Antibody Fv variants against a cyanobacterial protochlorophyllide reductase subunit B-like domain

The target is the light-independent protochlorophyllide reductase subunit B-like C-terminal domain-containing protein from Cyanophyceae.

Target sequence: MPTIENKLWKIRQKIMEWSPEAEAKLKEIPFFVRPAARKKIEKFAIDKQETLITVELYLQAKAKFN

Starting Fv, with VH and VL each numbered sequentially: VH: QVQLVQSGAEVKKPGSSVKVSCKASGGSSSKLNVHWVRQAPGQGLEWMGEIVTAFRALDYNQRFKGRVTITADESTSTAYMELSSLRSEDTAVYYCAREFSDPSGIDYEIWGQGTLVTVSS VL: DIVMTQTPLSLSVTPGQPASISCRSSQSLVRSYGDNLLHWYLQKPGQSPQLLIYEASNRASGVPDRFSGSGSGTDFTLKISRVEAEDVGVYYCMQTYGYPYTFGQGTKLEIK

Modelled complex:
């Protein structure tokens, strides 16, 4: 299954993409906090075997760390 | 206005440790977003690590090979950086820097005054 | 580590004249949707660094509008439209795209 193999390859290479809506949510926090938040949210997504950060995934991760 | 006050200069022997404090005063929030940056005499800036309590994030520059420990006490608005196994090349001014967002949403960054750590035998 | 290369390393400017400082990264600093994780700092003589520009082009609070940042990807520029005596010091670019965060080697600005 090419899609599953491509997703696994992206996970192994730590390639994460963010939706426009999730990027907008991230911009609501202070700018120097954003890199740390990205790293934590991306790790959360990797643990769930996802390669796209949606608003829903962002909110799940934020709630976990709050 | 938020101010960051760091602990005073220290003279240390090789092999020892130093712990530098960085206290925020004024209208600060309970969450701490603190970066540690050092500057050897006559040299540029080197990032050491950060603590961001809002996301339980703690990251270090791996060039220090676990010699750096960064902690924070939200109840006193104080962050700490401890550098162990000191060597002469660790002689530097150590800065803390904090991101702050005021109630109107304007972001700004405040730096402490710096702490000179001199490592000599 | 992402290498940040500044040019020139030293700059001597007549008061009132413009100045331009370049910063090049060893890899792209742009995230999806256009954010460039490149920042500019000034360290005045005897002082702590201060943030001038964040995310390539946004002036930090209280920074005069004669300072501007531009660029994207790997090539970034800080411009001072009219240099004043208070602008002397060392300018650093810094990336927060990847860990560890890294600074350029600095550009010393002097008045001649």
């Amino acid at each position: 299954m090419p899609t599953i193999e491509n997703k696994l390859w992206k996970i192994r290479q730590k390639i994460m993409e963010w939706s426009p809506e999730a990027e907008a949510k991230l911009k609501e926090i202070p700018f120097f906090v954003r890199p740390a938040a990205r790293k934590k949210i991306e790790k959360f997504a990797i643990d769930k075997q996802e390669t796209l950060i949606t608003v829903e995934l962002y909110l799940q991760a934020k709630a976990k760390f709050n | 206005q938020v101010q960051l006050v760091q602990s005073g200069a220290e003279v240390k022997k090789p092999g020892s440790s130093v712990k530098v404090s960085c206290k925020a005063s004024g209208g600060s929030s309970s969450k701490l977003n603190v970066h540690w940056v050092r500057q050897a005499p006559g040299q540029g800036l080197e990032w050491m690590g950060e603590i961001v309590t809002a996301f339980r994030a703690l990251d270090y520059n791996q060039r220090f090979k676990g010699r750096v420990t960064i902690t924070a006490d939200e109840s006193t608005s104080t962050a700490y950086m401890e550098l162990s196994s000191l060597r002469s090349e660790d002689t530097a001014v150590y800065y803390c820097a904090r991101e702050f967002s005021d109630p109107s949403g304007i972001d700004y960054e405040i730096w402490g005054q710096g702490t000179l750590v001199t490592v000599s035998s | 580590d992402i290498v940040m290369t500044q040019t020139p390393l030293s700059l001597s400017v007549t008061p009132g004249q413009p100045a331009s400082i370049s910063c090049r990264s060893s890899q792209s600093l742009v995230r999806s949707y256009g954010d460039n994780l490149l920042h500019w700092y000034l360290q005045k003589p005897g002082q702590s660094p201060q943030l001038l520009i964040y995310e390539a082009s946004n002036r930090a609070s209280g920074v005069p509008d004669r300072f501007s940042g531009s660029g994207s990807g790997t090539d970034f520029t800080l411009k001072i439209s009219r240099v004043e005596a208070e602008d002397v010091g060392v300018y650093y670019c810094m990336q927060t795209y990847g860990y560890p965060y890294t600074f350029g080697q600095g550009t010393k600005l002097e008045i001649k």

Every structure and binding outcome described here comes from computation, not from experiment.

1. The swap VL Y54F removes the hydroxyl from a framework tyrosine that rests against target F31. Our model suggests that it has little effect on recognition of the target, and the starting Fv remains the best design so far. The phenylalanine still meets target F31, so the hydroxyl seems dispensable. VL M94 and VL T96 lose touch with target F32, at no apparent net cost.

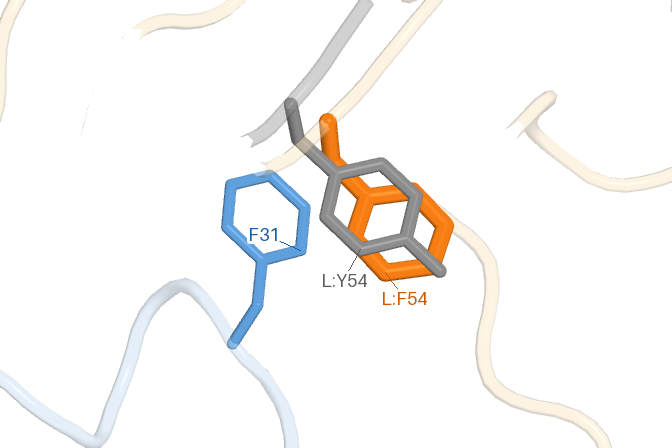
VL Y54F beside target F31, with the old side chain in gray, the new one in orange and the target in blue. The close-ups each come from a single predicted structure, whose polar contacts are dashed; some don't hold up in repeat predictions, and the text doesn't count them.

2. This mutant pairs VH H35M with VL Y54L. The histidine, in CDR-H1, lies against target F32, and the tyrosine against the adjacent target F31. Modeled together, the swaps appear to impair binding, and neither is kept. No reliable bound structure emerges, so the new contacts are unknown. Replacing rings with flexible aliphatic chains may loosen the fit around the target's phenylalanines, but this mutant cannot show which swap is responsible.

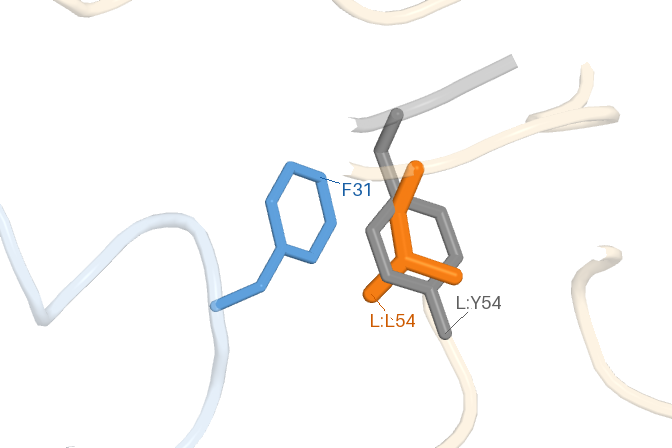
VL Y54L, shown with target F31.

3. VH A54D and VH F55T change neighboring positions in CDR-H2. The alanine only grazes target F65, whereas the phenylalanine nestles among target I29, V33, A37, K62 and F65. The predicted effect is strongly unfavorable for binding, and the pair is dropped. The complex cannot be modeled with confidence. Threonine is probably too small and polar to cover this mostly hydrophobic patch, and aspartate brings a charge to its edge. Either or both could account for the loss.

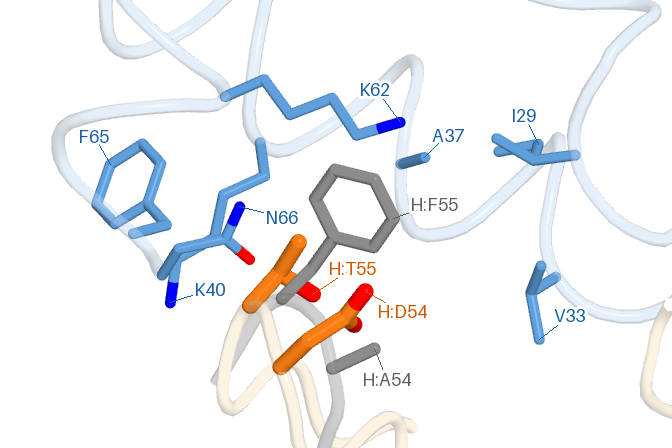
VH F55T and VH A54D among target I29, V33, A37, K40, K62, F65 and N66.

4. VH E99K reverses the charge of a CDR-H3 residue that touches target F31 and F32. Our model estimates that the swap greatly diminishes binding, so the glutamate stays. There is no dependable pose from which to read contacts. Since a negative charge is accommodated here, the sign may be the trouble: a lysine would sit close to a stretch of the target already rich in positive residues, including R34, R38 and K39.

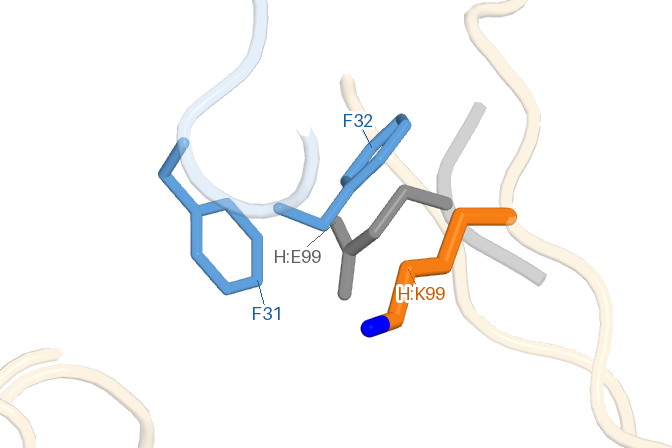
VH E99K next to target F31 and F32.

5. VL Y54N puts a small polar amide in place of the framework ring that contacts target F31. Predicted affinity turns out about the same, and the starting Fv is still the best design so far. The asparagine also reaches target F31, although VH E99 no longer does. An aromatic ring is apparently not required at VL 54. That casts suspicion on VH H35M in mutant 2, though neither swap of that pair is tested alone.

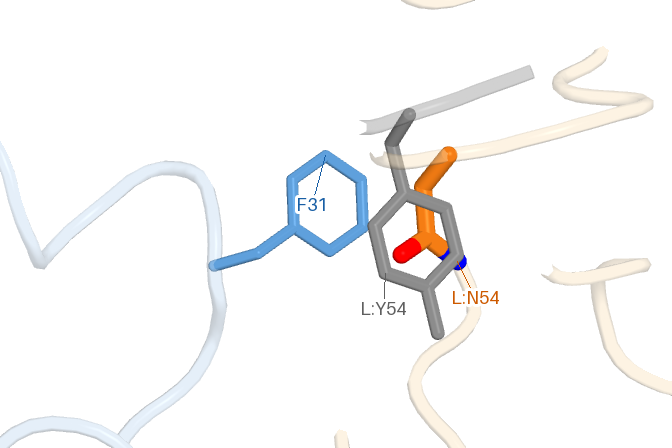
VL Y54N alongside target F31.

6. VL Y33N alters a CDR-L1 tyrosine that lies across target S19, P20 and E23. Our model suggests that the swap enhances recognition of the target, and this mutant becomes the best design so far. The asparagine gives up target S19 and P20 but stays against E23 and forms a hydrogen bond to it. Nearby, VL D35 is no longer close to the like charge of target E23. Farther off, VH F55 gains target I41 and VH R56 settles against target F65, while VH E99 parts from target F31 and VL M94 from target F32. The gain plausibly comes from giving the target's glutamate a polar partner and easing the repulsion around it.

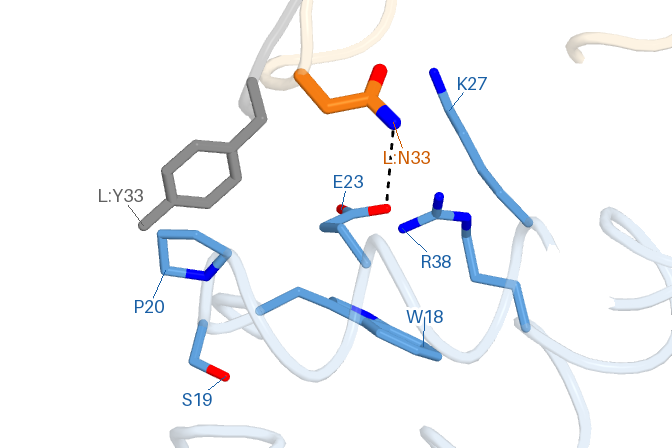
VL Y33N with target W18, S19, P20, E23, K27 and R38.

7. With VL N33 now in place, this mutant adds VH K31V in CDR-H1 and VH A54Q in CDR-H2. Both old residues only skim the target's C-terminus, the lysine at N66 and the alanine at F65 and N66. As modeled, the pair appears to leave binding essentially unaffected, and it is not carried forward. The valine makes no consistent contact, and the glutamine brushes target I29, V33, K62, F65 and N66 without settling on any. Both side chains seem too peripheral to contribute much.

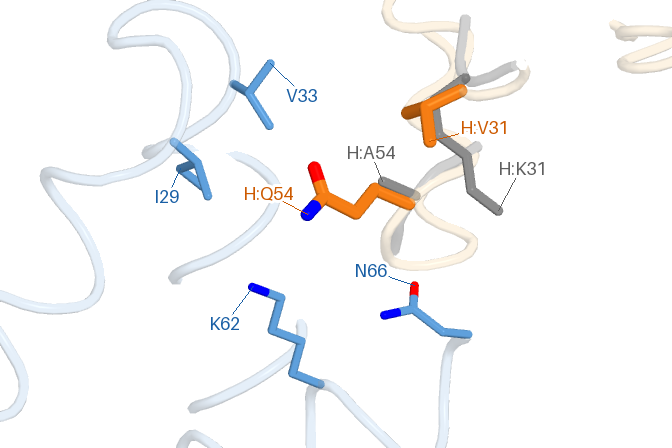
VH A54Q and VH K31V, shown with target I29, V33, K62 and N66.

8. VH A54I places a larger, branched hydrophobic side chain where the alanine grazes target F65 and N66. The computed effect is neutral for binding, and the best design so far is unchanged. The isoleucine makes only glancing contact with target I29, V33, F65 and N66. Its neighbor VH F55 gains target F65 and loses target I29, so the added bulk seems to shift the packing without improving it.

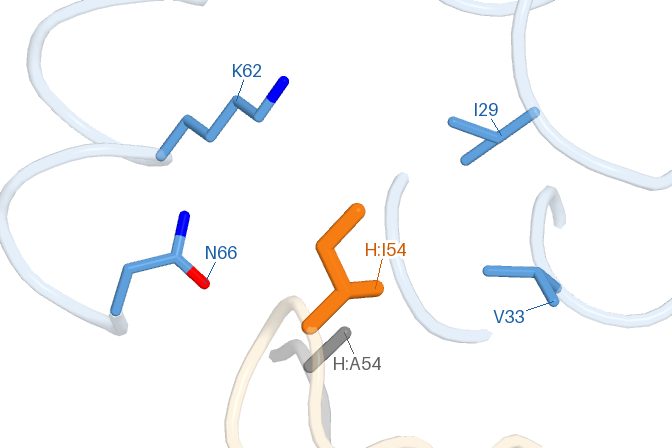
VH A54I near target I29, V33, K62 and N66.

9. VH R56G and VL R31Y each remove an arginine. VH R56, in CDR-H2, hydrogen-bonds through its backbone to target K40, and it also leans on target F65 and bonds to that residue's backbone. VL R31, in CDR-L1, lies against target R38 despite their shared charge. Our model estimates that the pair diminishes binding, and it is set aside. The glycine keeps the backbone bond to target K40 but loses its hold on target F65. The tyrosine contacts target R38 without the repulsion, and VL Y101 picks up target P35. The lost grip on the target's C-terminal end is the likelier cause, perhaps along with a more flexible loop.

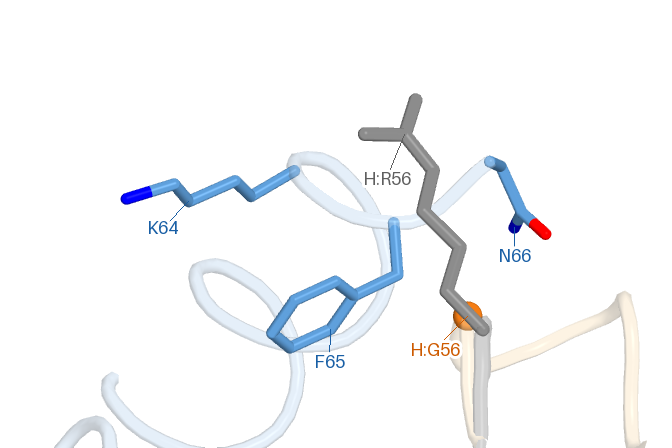
VH R56G beside target K64, F65 and N66.

10. VH E99Y and VH S101K both fall in CDR-H3. The glutamate now contacts only target F32, and the serine scarcely reaches target P30. Predicted affinity after these swaps turns out much higher, making this the best design so far. The tyrosine meets both target F31 and F32. The lysine runs along target E28, I29 and P30 and hydrogen-bonds to the backbone of target K27, although it comes near the positive target R34. VL M94 and VL Y101 close in on target F32, while contacts lapse between VH V52 and target A36, VH E109 and target F32, and VL Y99 and target K39. Removing a charge beside the phenylalanines and reaching farther along the target's loop could both help, and their shares cannot be separated.

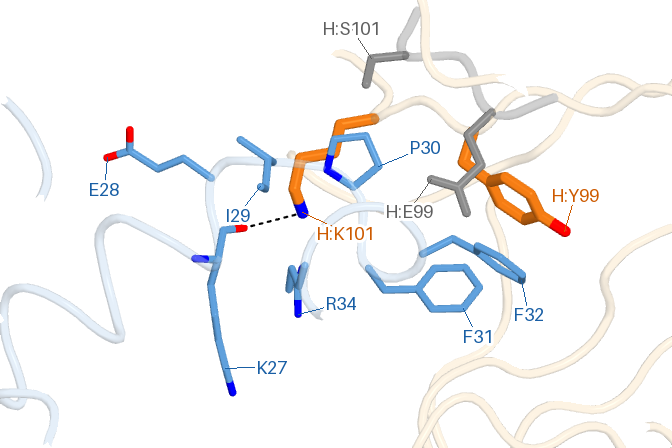
VH S101K and VH E99Y along target K27, E28, I29, P30, F31, F32 and R34.

11. VL R31Y is now made alone, on the design carrying VL N33, VH Y99 and VH K101. The arginine still sits against the like-charged target R38. Our model suggests that the swap does not appreciably affect recognition, so the arginine is retained. The tyrosine lies against target R38 and hydrogen-bonds to it and to target E42. These contacts look more favorable and do not explain the flat result. Although the background differs, this points to VH R56G as the costly swap in mutant 9.

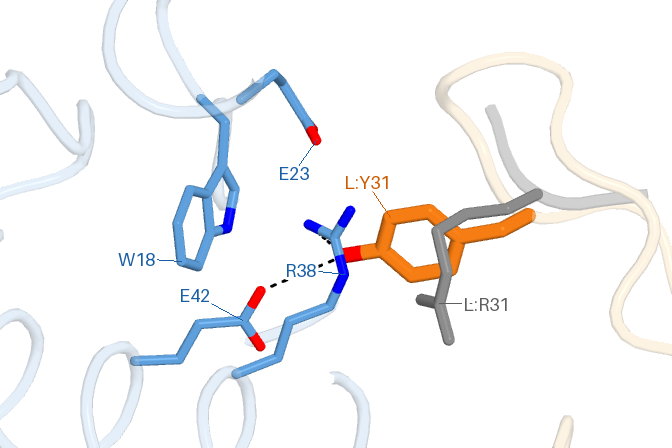
VL R31Y with target W18, E23, R38 and E42.

12. VH A57S adds a hydroxyl to a CDR-H2 alanine that touches target K40. The modeled swap appears to leave binding much as it was, and it is not adopted. The serine keeps the contact with target K40, and VH V52 regains target A36. The hydroxyl finds no hydrogen-bond partner on the target, which may be why the two small side chains behave alike.

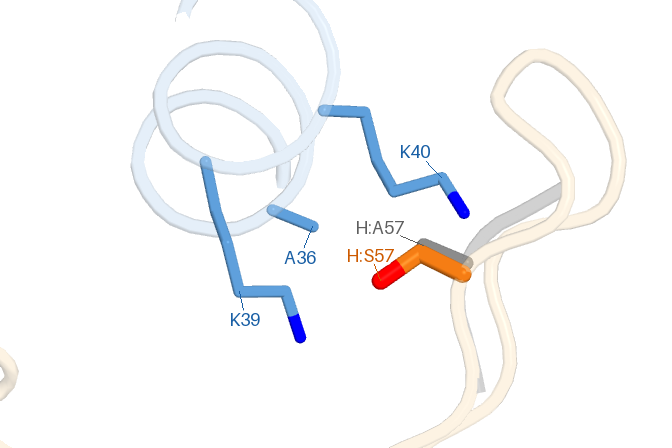
VH A57S near target A36, K39 and K40.

13. This mutant combines VH D107W in CDR-H3 with VL T96W in CDR-L3. The aspartate lies against target P30 and F31, hydrogen-bonds to the F31 backbone and forms a salt bridge with target R34. The threonine touches target F32. The predicted effect on binding is strongly unfavorable, and both swaps are discarded. VH W107 contacts target F31 and F32, and VL W96 contacts target F32 and P35, but the aspartate's hydrogen bond and salt bridge are gone. Among other shifts, VH H35 loses target F32, VH N33 exchanges target V33 for a hydrogen bond to the F32 backbone, and VH F55 trades target K40 for F65. Lost polar anchoring, crowding around target F32 or both may be to blame.

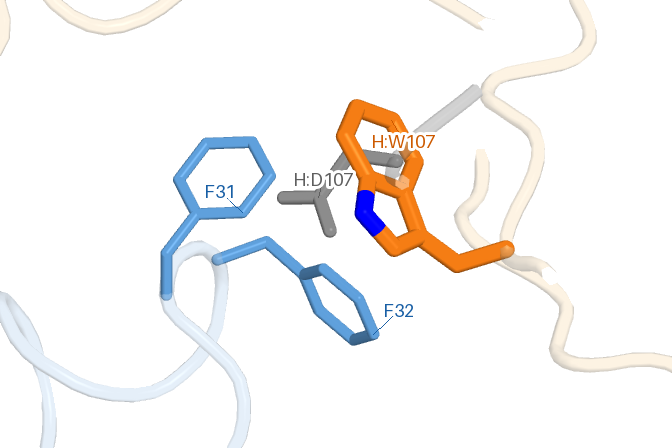
VH D107W with target F31 and F32, the previous binder superimposed on the new pose.

14. VL H39W enlarges a CDR-L1 residue that rests on target F31. Our model estimates that the swap weakens binding, and the histidine stays. The tryptophan spans target F31 and F32, but VH Y99 loses the former, VH H35 loses the latter, and VH F55 comes away from target K40. New contacts form elsewhere, from VH V52 and VL Y99 to target A36 and from VL Y101 to target P35. They apparently do not compensate, and the larger ring probably disturbs a pocket that is already well filled.

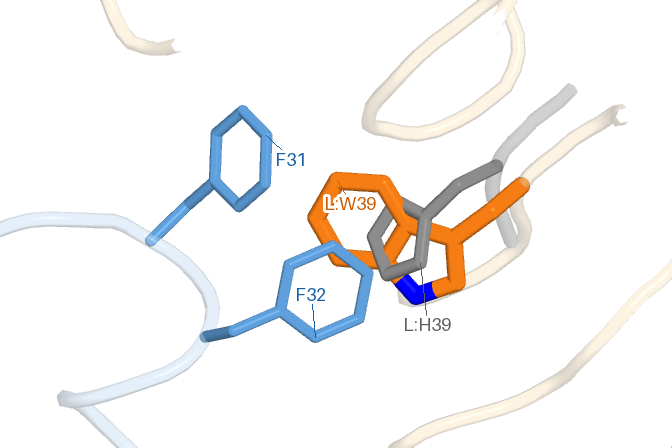
VL H39W next to target F31 and F32.

15. VH A54I is combined with VH Y99N. The alanine lightly touches target F65 and N66, and the tyrosine sits against target F31 and F32. Computed affinity turns out higher, and this mutant becomes the best design so far. The asparagine contacts target P30 and F32, while the isoleucine only brushes target K62, F65 and N66. VH F55 gains target K62 and loses target I29. VH A54I alone is neutral in mutant 8, so VH Y99N is the likelier source of the gain, though the background has since changed. A compact, uncharged side chain may fit more easily beside the target's P30 and F32.

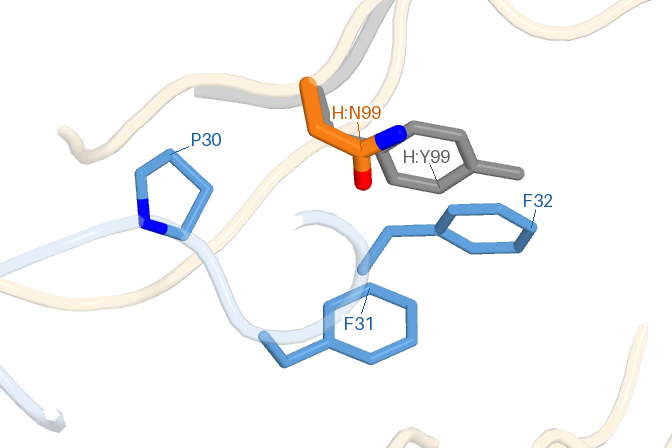
VH Y99N beside target P30, F31 and F32.

16. With VH I54 and VH N99 carried forward, VH R56K exchanges one long positive side chain for another. The arginine bonds through its backbone to target K40, rests on target F65 and hydrogen-bonds to the F65 backbone. Our model suggests that recognition is about the same after the swap, and the arginine is kept. The lysine preserves everything except the hydrogen bond to target F65. Set beside the glycine in mutant 9, this implies that a side chain long enough to lie on target F65 matters more than that bond.

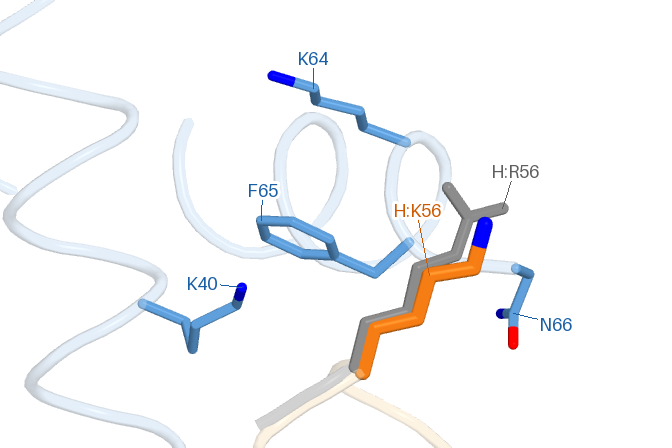
VH R56K with target K40, K64, F65 and N66.

The best design overall is mutant 15, which differs from the start by VH A54I, VH E99N, VH S101K and VL Y33N. It is predicted to bind far better than the starting Fv, and its interface is modeled with confidence.

Its sequence: VH: QVQLVQSGAEVKKPGSSVKVSCKASGGSSSKLNVHWVRQAPGQGLEWMGEIVTIFRALDYNQRFKGRVTITADESTSTAYMELSSLRSEDTAVYYCARNFKDPSGIDYEIWGQGTLVTVSS VL: DIVMTQTPLSLSVTPGQPASISCRSSQSLVRSNGDNLLHWYLQKPGQSPQLLIYEASNRASGVPDRFSGSGSGTDFTLKISRVEAEDVGVYYCMQTYGYPYTFGQGTKLEIK

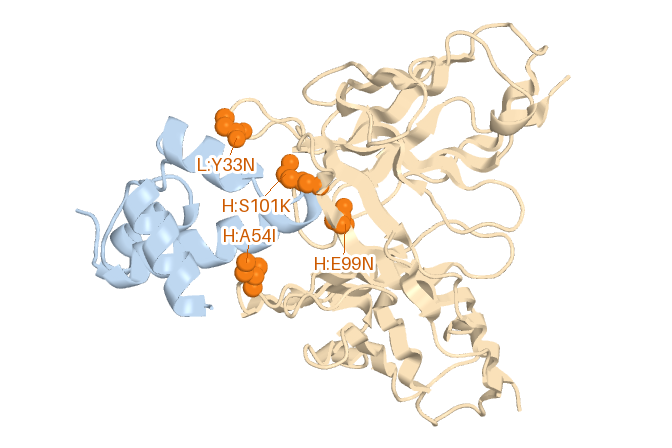
The whole final complex, with the target in pale blue, the binder in pale orange and the side chains that differ from the start as orange spheres.

The predictions favor a binder that encloses target F31 and F32 without crowding them. VL H39, L51 and Y54 surround the first, and VH H35 and N99 join VL M94, T96 and Y101 around the second. The better designs have an uncharged residue at VH 99, with asparagine in the best, together with a lysine at VH 101 that stretches along target K27 to P30. In CDR-H2, the predictions favor a large hydrophobic ring at VH 55 and a long side chain, arginine or lysine, at VH 56.

Around this core, the favored design has matched polar partners: a small amide at VL 33 for target E23, and acidic residues at VH 107 and VL 55 for target R34, at VL 35 for target K27 and at VH 59 for target K39. Of those acids, only VH D107 is varied here. VL 31, VL 54, VH 31, VH 54 and VH 57 accept at least some swaps with little predicted change. The predictions argue against lysine at VH 99 and tryptophan at VL 39. On the less direct evidence of paired swaps, they also disfavor methionine at VH 35, aspartate at VH 54 with threonine at VH 55, glycine at VH 56, and tryptophans together at VH 107 and VL 96.